Target, a bacterial protein containing a polymerase nucleotidyl transferase domain: MVEGVLTMQEKELKIIERFKNLVSQKVKIYELRIFGSRVRGNATEESDLDVFLVVYRLDHSTEKYISDCAWEAGFPEDIIIIPVTISLDTLRNSPIRESVFIKNVYREGIAV

Starting binder, a nanobody (VHH): EVQLVESGGGLVQAGGSLRLSCVASGITSYSNITAWYRQPPGNERDWVATIMSRNTDYADSVKGRFTVSRDNAKNTLYLQMNSLEPEDTATYYCWDSRDNIWGQGTLVTVSS

Modelled complex:
């Protein structure tokens, strides 16, 4: 029975908004996008939730904090959030910006 | 800081195989974007493959022949190169997004 229950996409967006809010308490976010199988519509019910996260500063401590936030936001909903992080400077000033992967994240991903 | 050291290059005949390794200090999770690039003699550095979380992507010229993988316990990124062609001759570099750093490169020479 699913009357009144958020759709799968709406539930995922609420979980990601919680993740984003937790990260933002200590890390300044430039951009967050959902990508991967959940965006392409071929996810299973328990597929991981892939997020592309661009932040202003990225070091070991911020990576650990982001990982902790992903676990905290996803665990109560039995969803694994997989953050893929990069700094804005690296995104703009390295060869990765021209990769097919990055272009697909921006073409197919859903901004949150 | 992360430091990357490539190894496994050498001379191989066309049709042969090589496995390149990139050992890293500080690569700790699927959250980093890591990649292989190559620089053919007298040419610019070209993208070869990317691994990000559980996602992999390849340049069209190497699809089906090259496989990127990662061993987190050893902090090592691998590039398995099969069905090598003379056009694969290049210095191969690994790259990591955390500090936007490159390894020193390992030379692969494919003879006809």

Residues are numbered sequentially along each chain, without an antibody numbering scheme. The site on the target combines a largely hydrophobic strand (I82 to I86), a stretch of helix and loop (T90 to F101), nearby F35, and the acidic residues D48, D50 and E63. Every structure and outcome described here comes from computation, with no experimental measurement.

In the starting binder, I33 of CDR1 lies against target V84, I86 and I96, while S31 forms a backbone hydrogen bond with target T85. In CDR2, M52 meets target F35, V84 and F101, and R54 forms a salt bridge with target D48. In CDR3, W95 covers target T90, S94 and I96, and R98 pairs with target E63. Framework residues Y37 and W102 rest on target P95, and W47 on target V100. Each mutant carries replacements in the binder and is compared with the best design so far.

The double mutant N32S/S97A, altered in CDR1 and CDR3, is predicted to improve binding. N32 only grazes target E63, whereas S32 hydrogen-bonds to it through its own backbone, bonds to the backbone of target T85 and touches target V84. Position 97 stays against target I86, now without a hydroxyl. Binder R98 gains contact with target L58 and D59, while binder S31 loses its bond to T85 and M52 leaves target F35. Either replacement could be responsible, and both are carried forward.

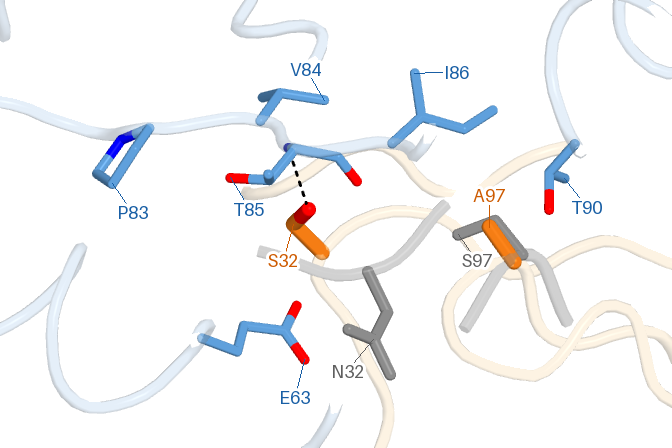
N32S and S97A near target E63, V84, T85 and I86, with old side chains in gray, new ones in orange and target residues in blue. Dashes in these pictures mark polar contacts in a single prediction; the text counts only contacts that most of the models share.

N55L, in CDR2, is predicted to be harmless but brings no gain. The asparagine sits at the margin of target F35 and D50, and leucine packs against F35. That hydrophobic contact may be offset by the loss of a polar group near the aspartate. N55 is retained.

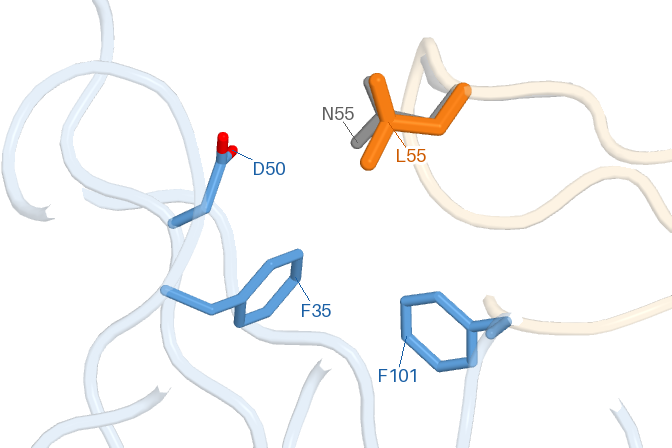
N55L beside target F35, D50 and F101.

The calculation is indifferent to S53E, also in CDR2. Serine brushes target I82 and V84, while the longer glutamate lies against I82. Binder Y37 and D57 gain hydrogen bonds to the backbone of target I96 and F101, respectively. These additions yield no net benefit, and the replacement is not adopted.

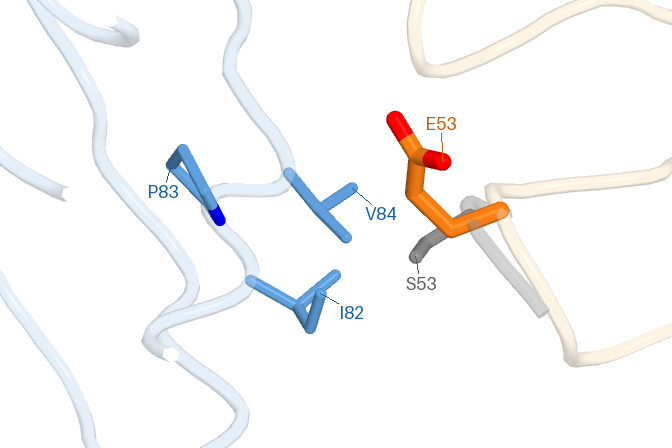
S53E alongside target I82, P83 and V84.

I27H, in CDR1, leaves predicted binding about the same. Isoleucine rests on target H60, which the histidine scarcely reaches. Elsewhere, binder S32 adds a hydrogen bond to target E63, and S53 adds one to the backbone of target P83. The H60 contact appears dispensable or easily compensated, and I27 stays.

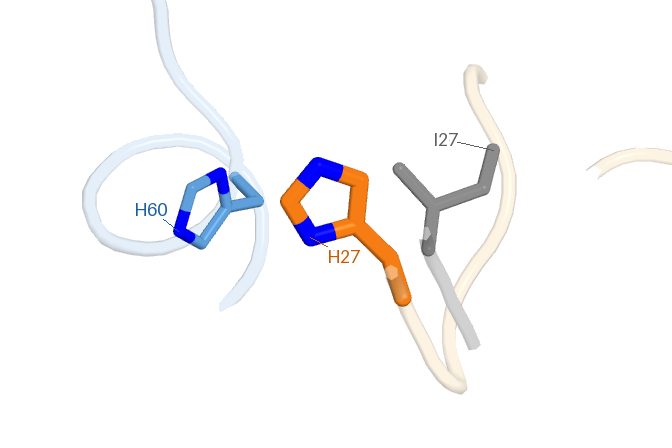
I27H next to target H60.

The CDR2 replacement M52Y is favored by the calculation. Methionine contacts target V84 and F101, whereas tyrosine contacts target F35 and F101, and its ring plausibly suits these aromatic neighbors better. The hydrogen bonds from binder Y37 and D57 to the target backbone also form, although they brought no net gain with S53E. Y52 joins S32 and A97 in the best design so far.

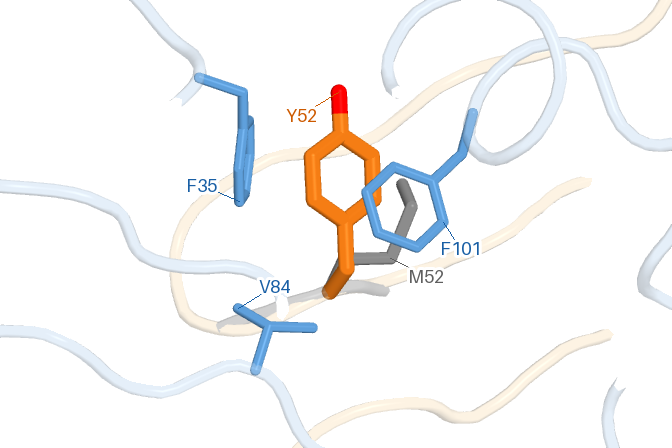
M52Y among target F35, V84 and F101.

Together, Y52W and A97W are predicted to impair binding severely. The tyrosine against target F35 and F101 and the alanine against target I86 both give way to a bulkier side chain, and no reliable bound arrangement emerges. Crowding is a reasonable guess, but it cannot be assigned to either position. Neither replacement is kept.

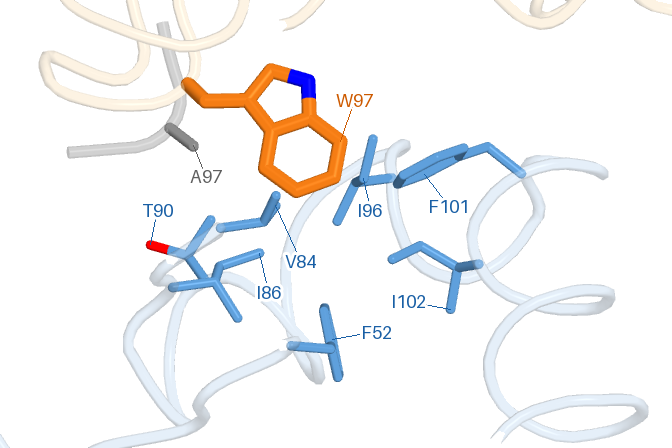
A97W with target V84, I86, T90, I96 and F101.

S53G is predicted to be helpful. Glycine, like serine, makes only glancing contact with target I82 and V84, but the neighboring binder R54 now packs against I82. Since glutamate at position 53 made no difference, the benefit may come from the flexibility or small size of glycine, which could let CDR2 settle against the strand. G53 is carried forward.

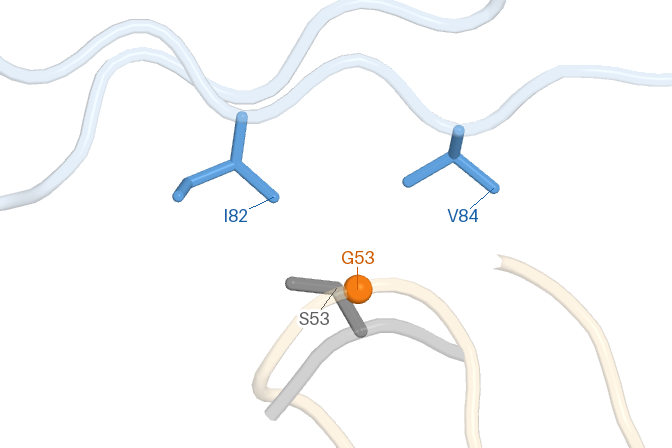
S53G near target I82 and V84.

The calculation strongly disfavors W95V in CDR3. Tryptophan spans target T90, S94 and I96, whereas valine holds no stable contact with the target. Binder A97 shifts from target I86 to I96, S32 loses its backbone bond to target E63, and R98 leaves target D59. The broad indole ring seems both to cover this surface and to position its neighbors, which a small hydrophobic side chain cannot do. W95 remains.

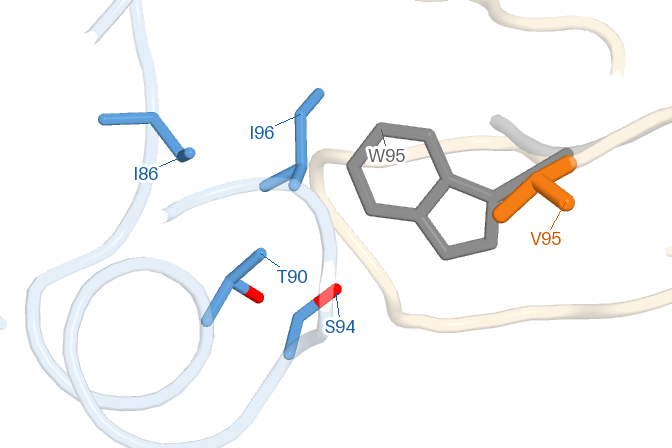
W95V facing target I86, T90, S94 and I96.

The mutant S32Y/Y52K is predicted to be very harmful. It puts a large ring where serine bonds to target E63 and T85, and a positive charge where tyrosine meets target F35 and F101. The model cannot place this binder with confidence. Either change could be disruptive, and both are discarded.

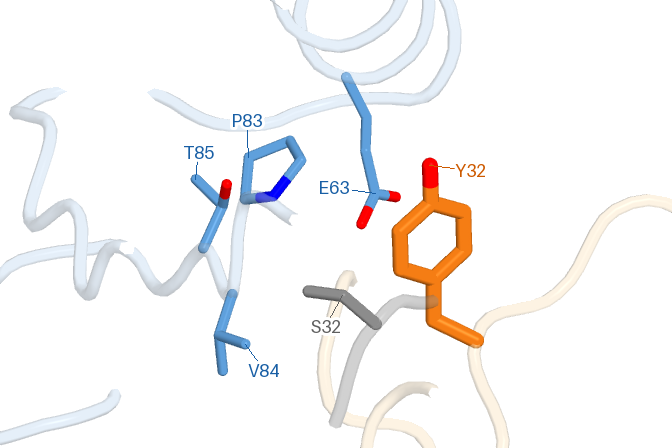
S32Y laid onto the earlier design's pose, with target E63, P83, V84 and T85.

Restoring the original serine with A97S is predicted to impair binding. Both residues touch target I86, but with serine, binder S32 loses its bonds to target E63 and T85, and Y37 loses its bond to target I96. Binder S31 bonds to T85 again, as in the starting design, while I27 meets target H60 and Y52 meets target V84. A methyl group probably suits I86 better than a hydroxyl does, and the effect appears to extend to how CDR1 sits. A97 is kept, and this isolated test supports its contribution to the earlier N32S/S97A gain.

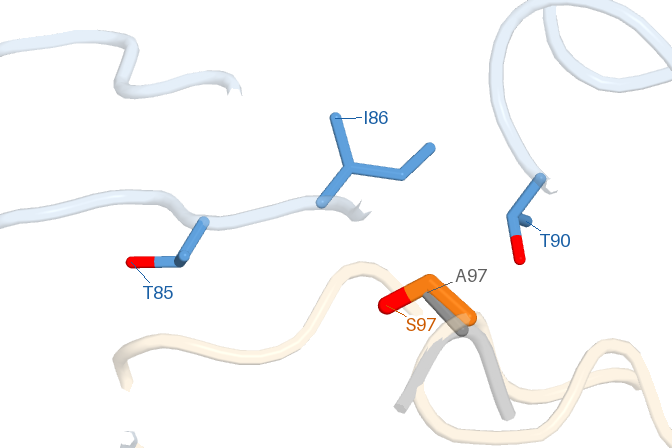
A97S beside target T85, I86 and T90.

D57E, in CDR2, is predicted to be neutral. Both acids hydrogen-bond to the backbone of target F101, and the longer glutamate also lies against target V100 and F101. The shared bond may matter more than the added surface. D57 is left in place.

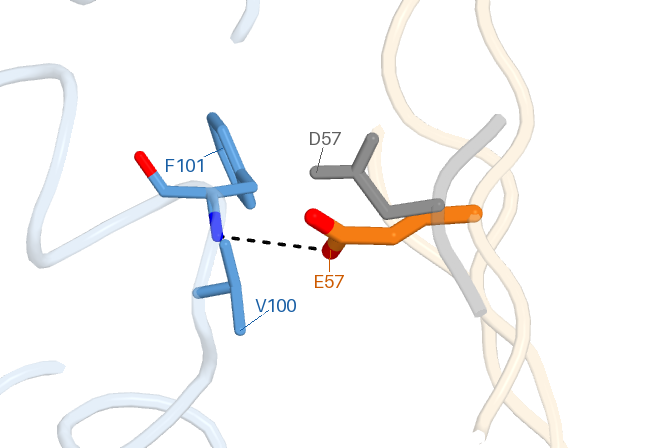
D57E next to target V100 and F101.

The reversion Y52M is strongly disfavored by the calculation. Methionine keeps target F101 but trades F35 for V84. Binder I33 loses contact with target I96 and F101, and D57 loses its backbone bond to F101, while R98 gains a hydrogen bond to target H60. Tyrosine therefore seems to support the surrounding interface as well as making its own contacts, and it is retained.

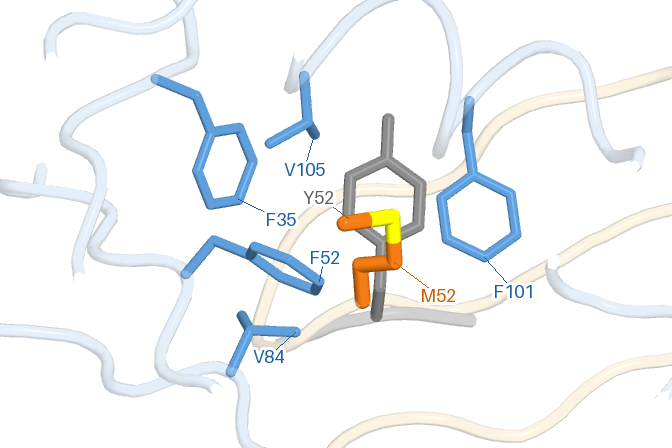
Y52M among target F35, F52, V84, F101 and V105.

T50S, in CDR2, is predicted to be harmful. Threonine lightly touches target I96, S99 and F101, and serine retains only a faint contact with I96. Such slight contacts explain little, although the missing methyl group may fill space or steady nearby binder residues. T50 stays.

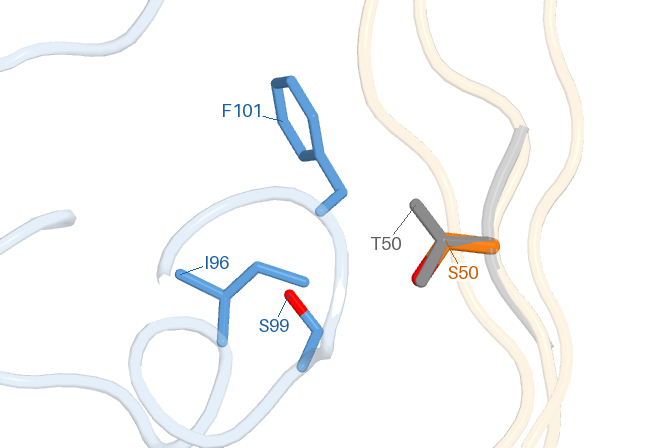
T50S near target I96, S99 and F101.

Combining Y52V with A97S is predicted to impair binding greatly. Valine, like methionine, contacts target V84 and F101 but misses F35, and S97 still touches target I86. As with A97S alone, binder S32 loses its bonds to target E63 and T85, and S31 bonds to T85 instead. Binder R54 also leaves target I82, while D57 gains contact with target V100. The loss exceeds that of A97S alone, which suggests that valine adds to the damage. The mutant is dropped.

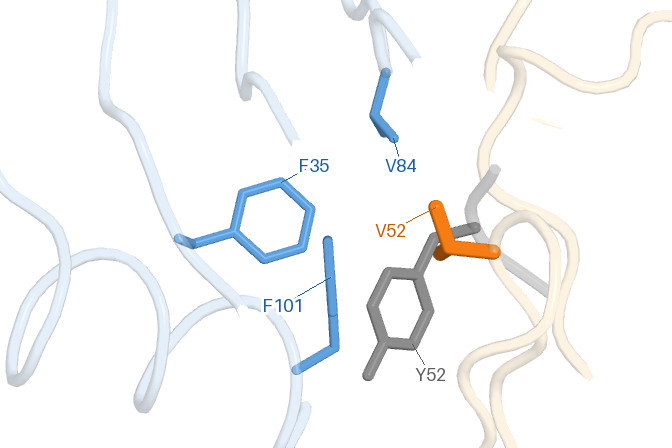
Y52V with target F35, V84 and F101.

For I33E, in CDR1, the calculation is strongly unfavorable. Isoleucine sits among target V84, I86, I96 and F101, and with glutamate no dependable complex is predicted. Burying a carboxylate among these nonpolar side chains would cost its hydration without offering a charged partner, which likely explains the result. I33 is retained.

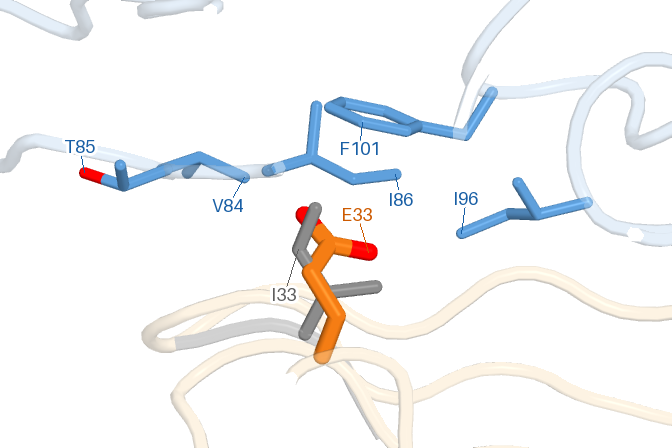
I33E amid target V84, T85, I86, I96 and F101.

S32K and T50E together are predicted to be highly harmful. Lysine loses the hydrogen bonds that serine makes with target E63 and T85, and only skims them and target S67, P83 and V84. Glutamate goes beyond the light contacts of threonine, bonding to target S99 and the backbone of F101. However, binder D57 loses its own bond to F101, and I33 loses contact with that residue. The two acids may compete for the same backbone, but the effects of the replacements cannot be separated. Neither is adopted.

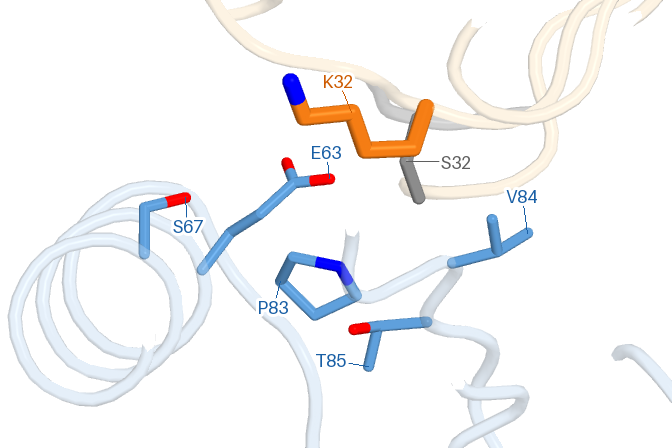
S32K near target E63, S67, P83, V84 and T85.

S32T is predicted to be harmless, with no advantage. Threonine preserves the backbone bond to target E63 and the bond to the backbone of target T85. A small hydroxyl-bearing residue appears sufficient here, with room for an extra methyl group. S32 is kept.

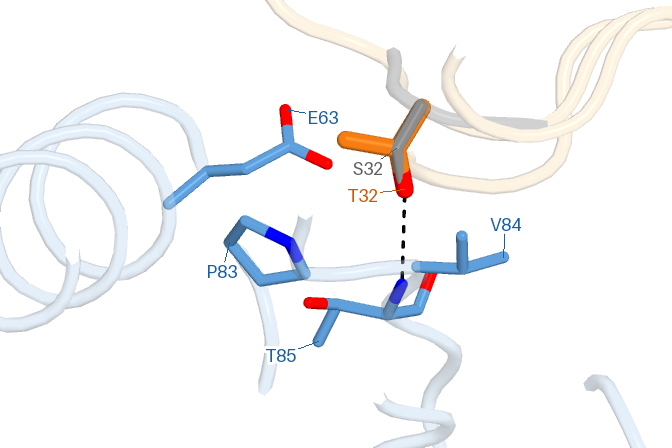
S32T alongside target E63, P83, V84 and T85.

The best design overall carries N32S, M52Y, S53G and S97A. It has a confidently modelled interface and is predicted to bind far better than the starting nanobody.

Final sequence: EVQLVESGGGLVQAGGSLRLSCVASGITSYSSITAWYRQPPGNERDWVATIYGRNTDYADSVKGRFTVSRDNAKNTLYLQMNSLEPEDTATYYCWDARDNIWGQGTLVTVSS

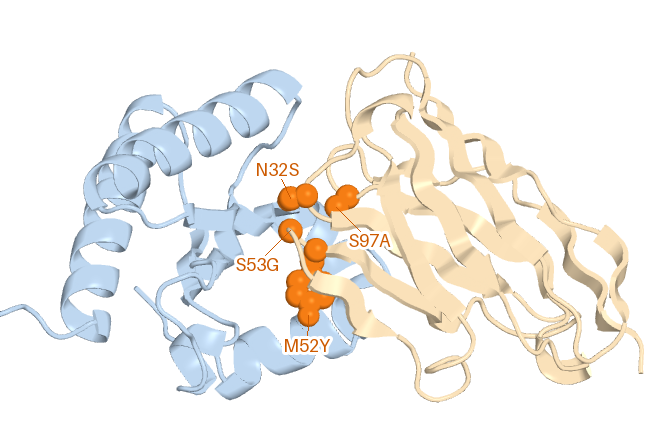
The final complex, with the target in pale blue, the binder in pale orange and side chains that differ from the start as orange spheres.

Against this target, the predictions favor a hydrophobic center with side chains of well-matched size. Binder position 33 suits a nonpolar residue such as isoleucine among target V84, I86, I96 and F101. Position 52 prefers tyrosine between target F35 and F101, and position 95 prefers the broad tryptophan ring across target T90, S94 and I96. Around these, the calculation favors compact residues: alanine at 97 against target I86, glycine at 53, threonine at 50, and serine or threonine at 32 to bond with target E63 and T85.

At the edges, the modelled binder pairs R54 with target D48 and R98 with target E63, though neither arginine was varied. Either acid at binder position 57 reaches the backbone of target F101, and positions 27 and 55 tolerate the replacements tried. The predictions argue against a negative charge at 33, a small side chain at 95, methionine at 52, and serine at 50 or 97. Bulky or charged residues at 32, 50, 52 and 97 also warrant caution, although the unfavorable examples all come from double mutants. Added contacts alone are a poor guide, since several mutants gain them without any predicted improvement in binding.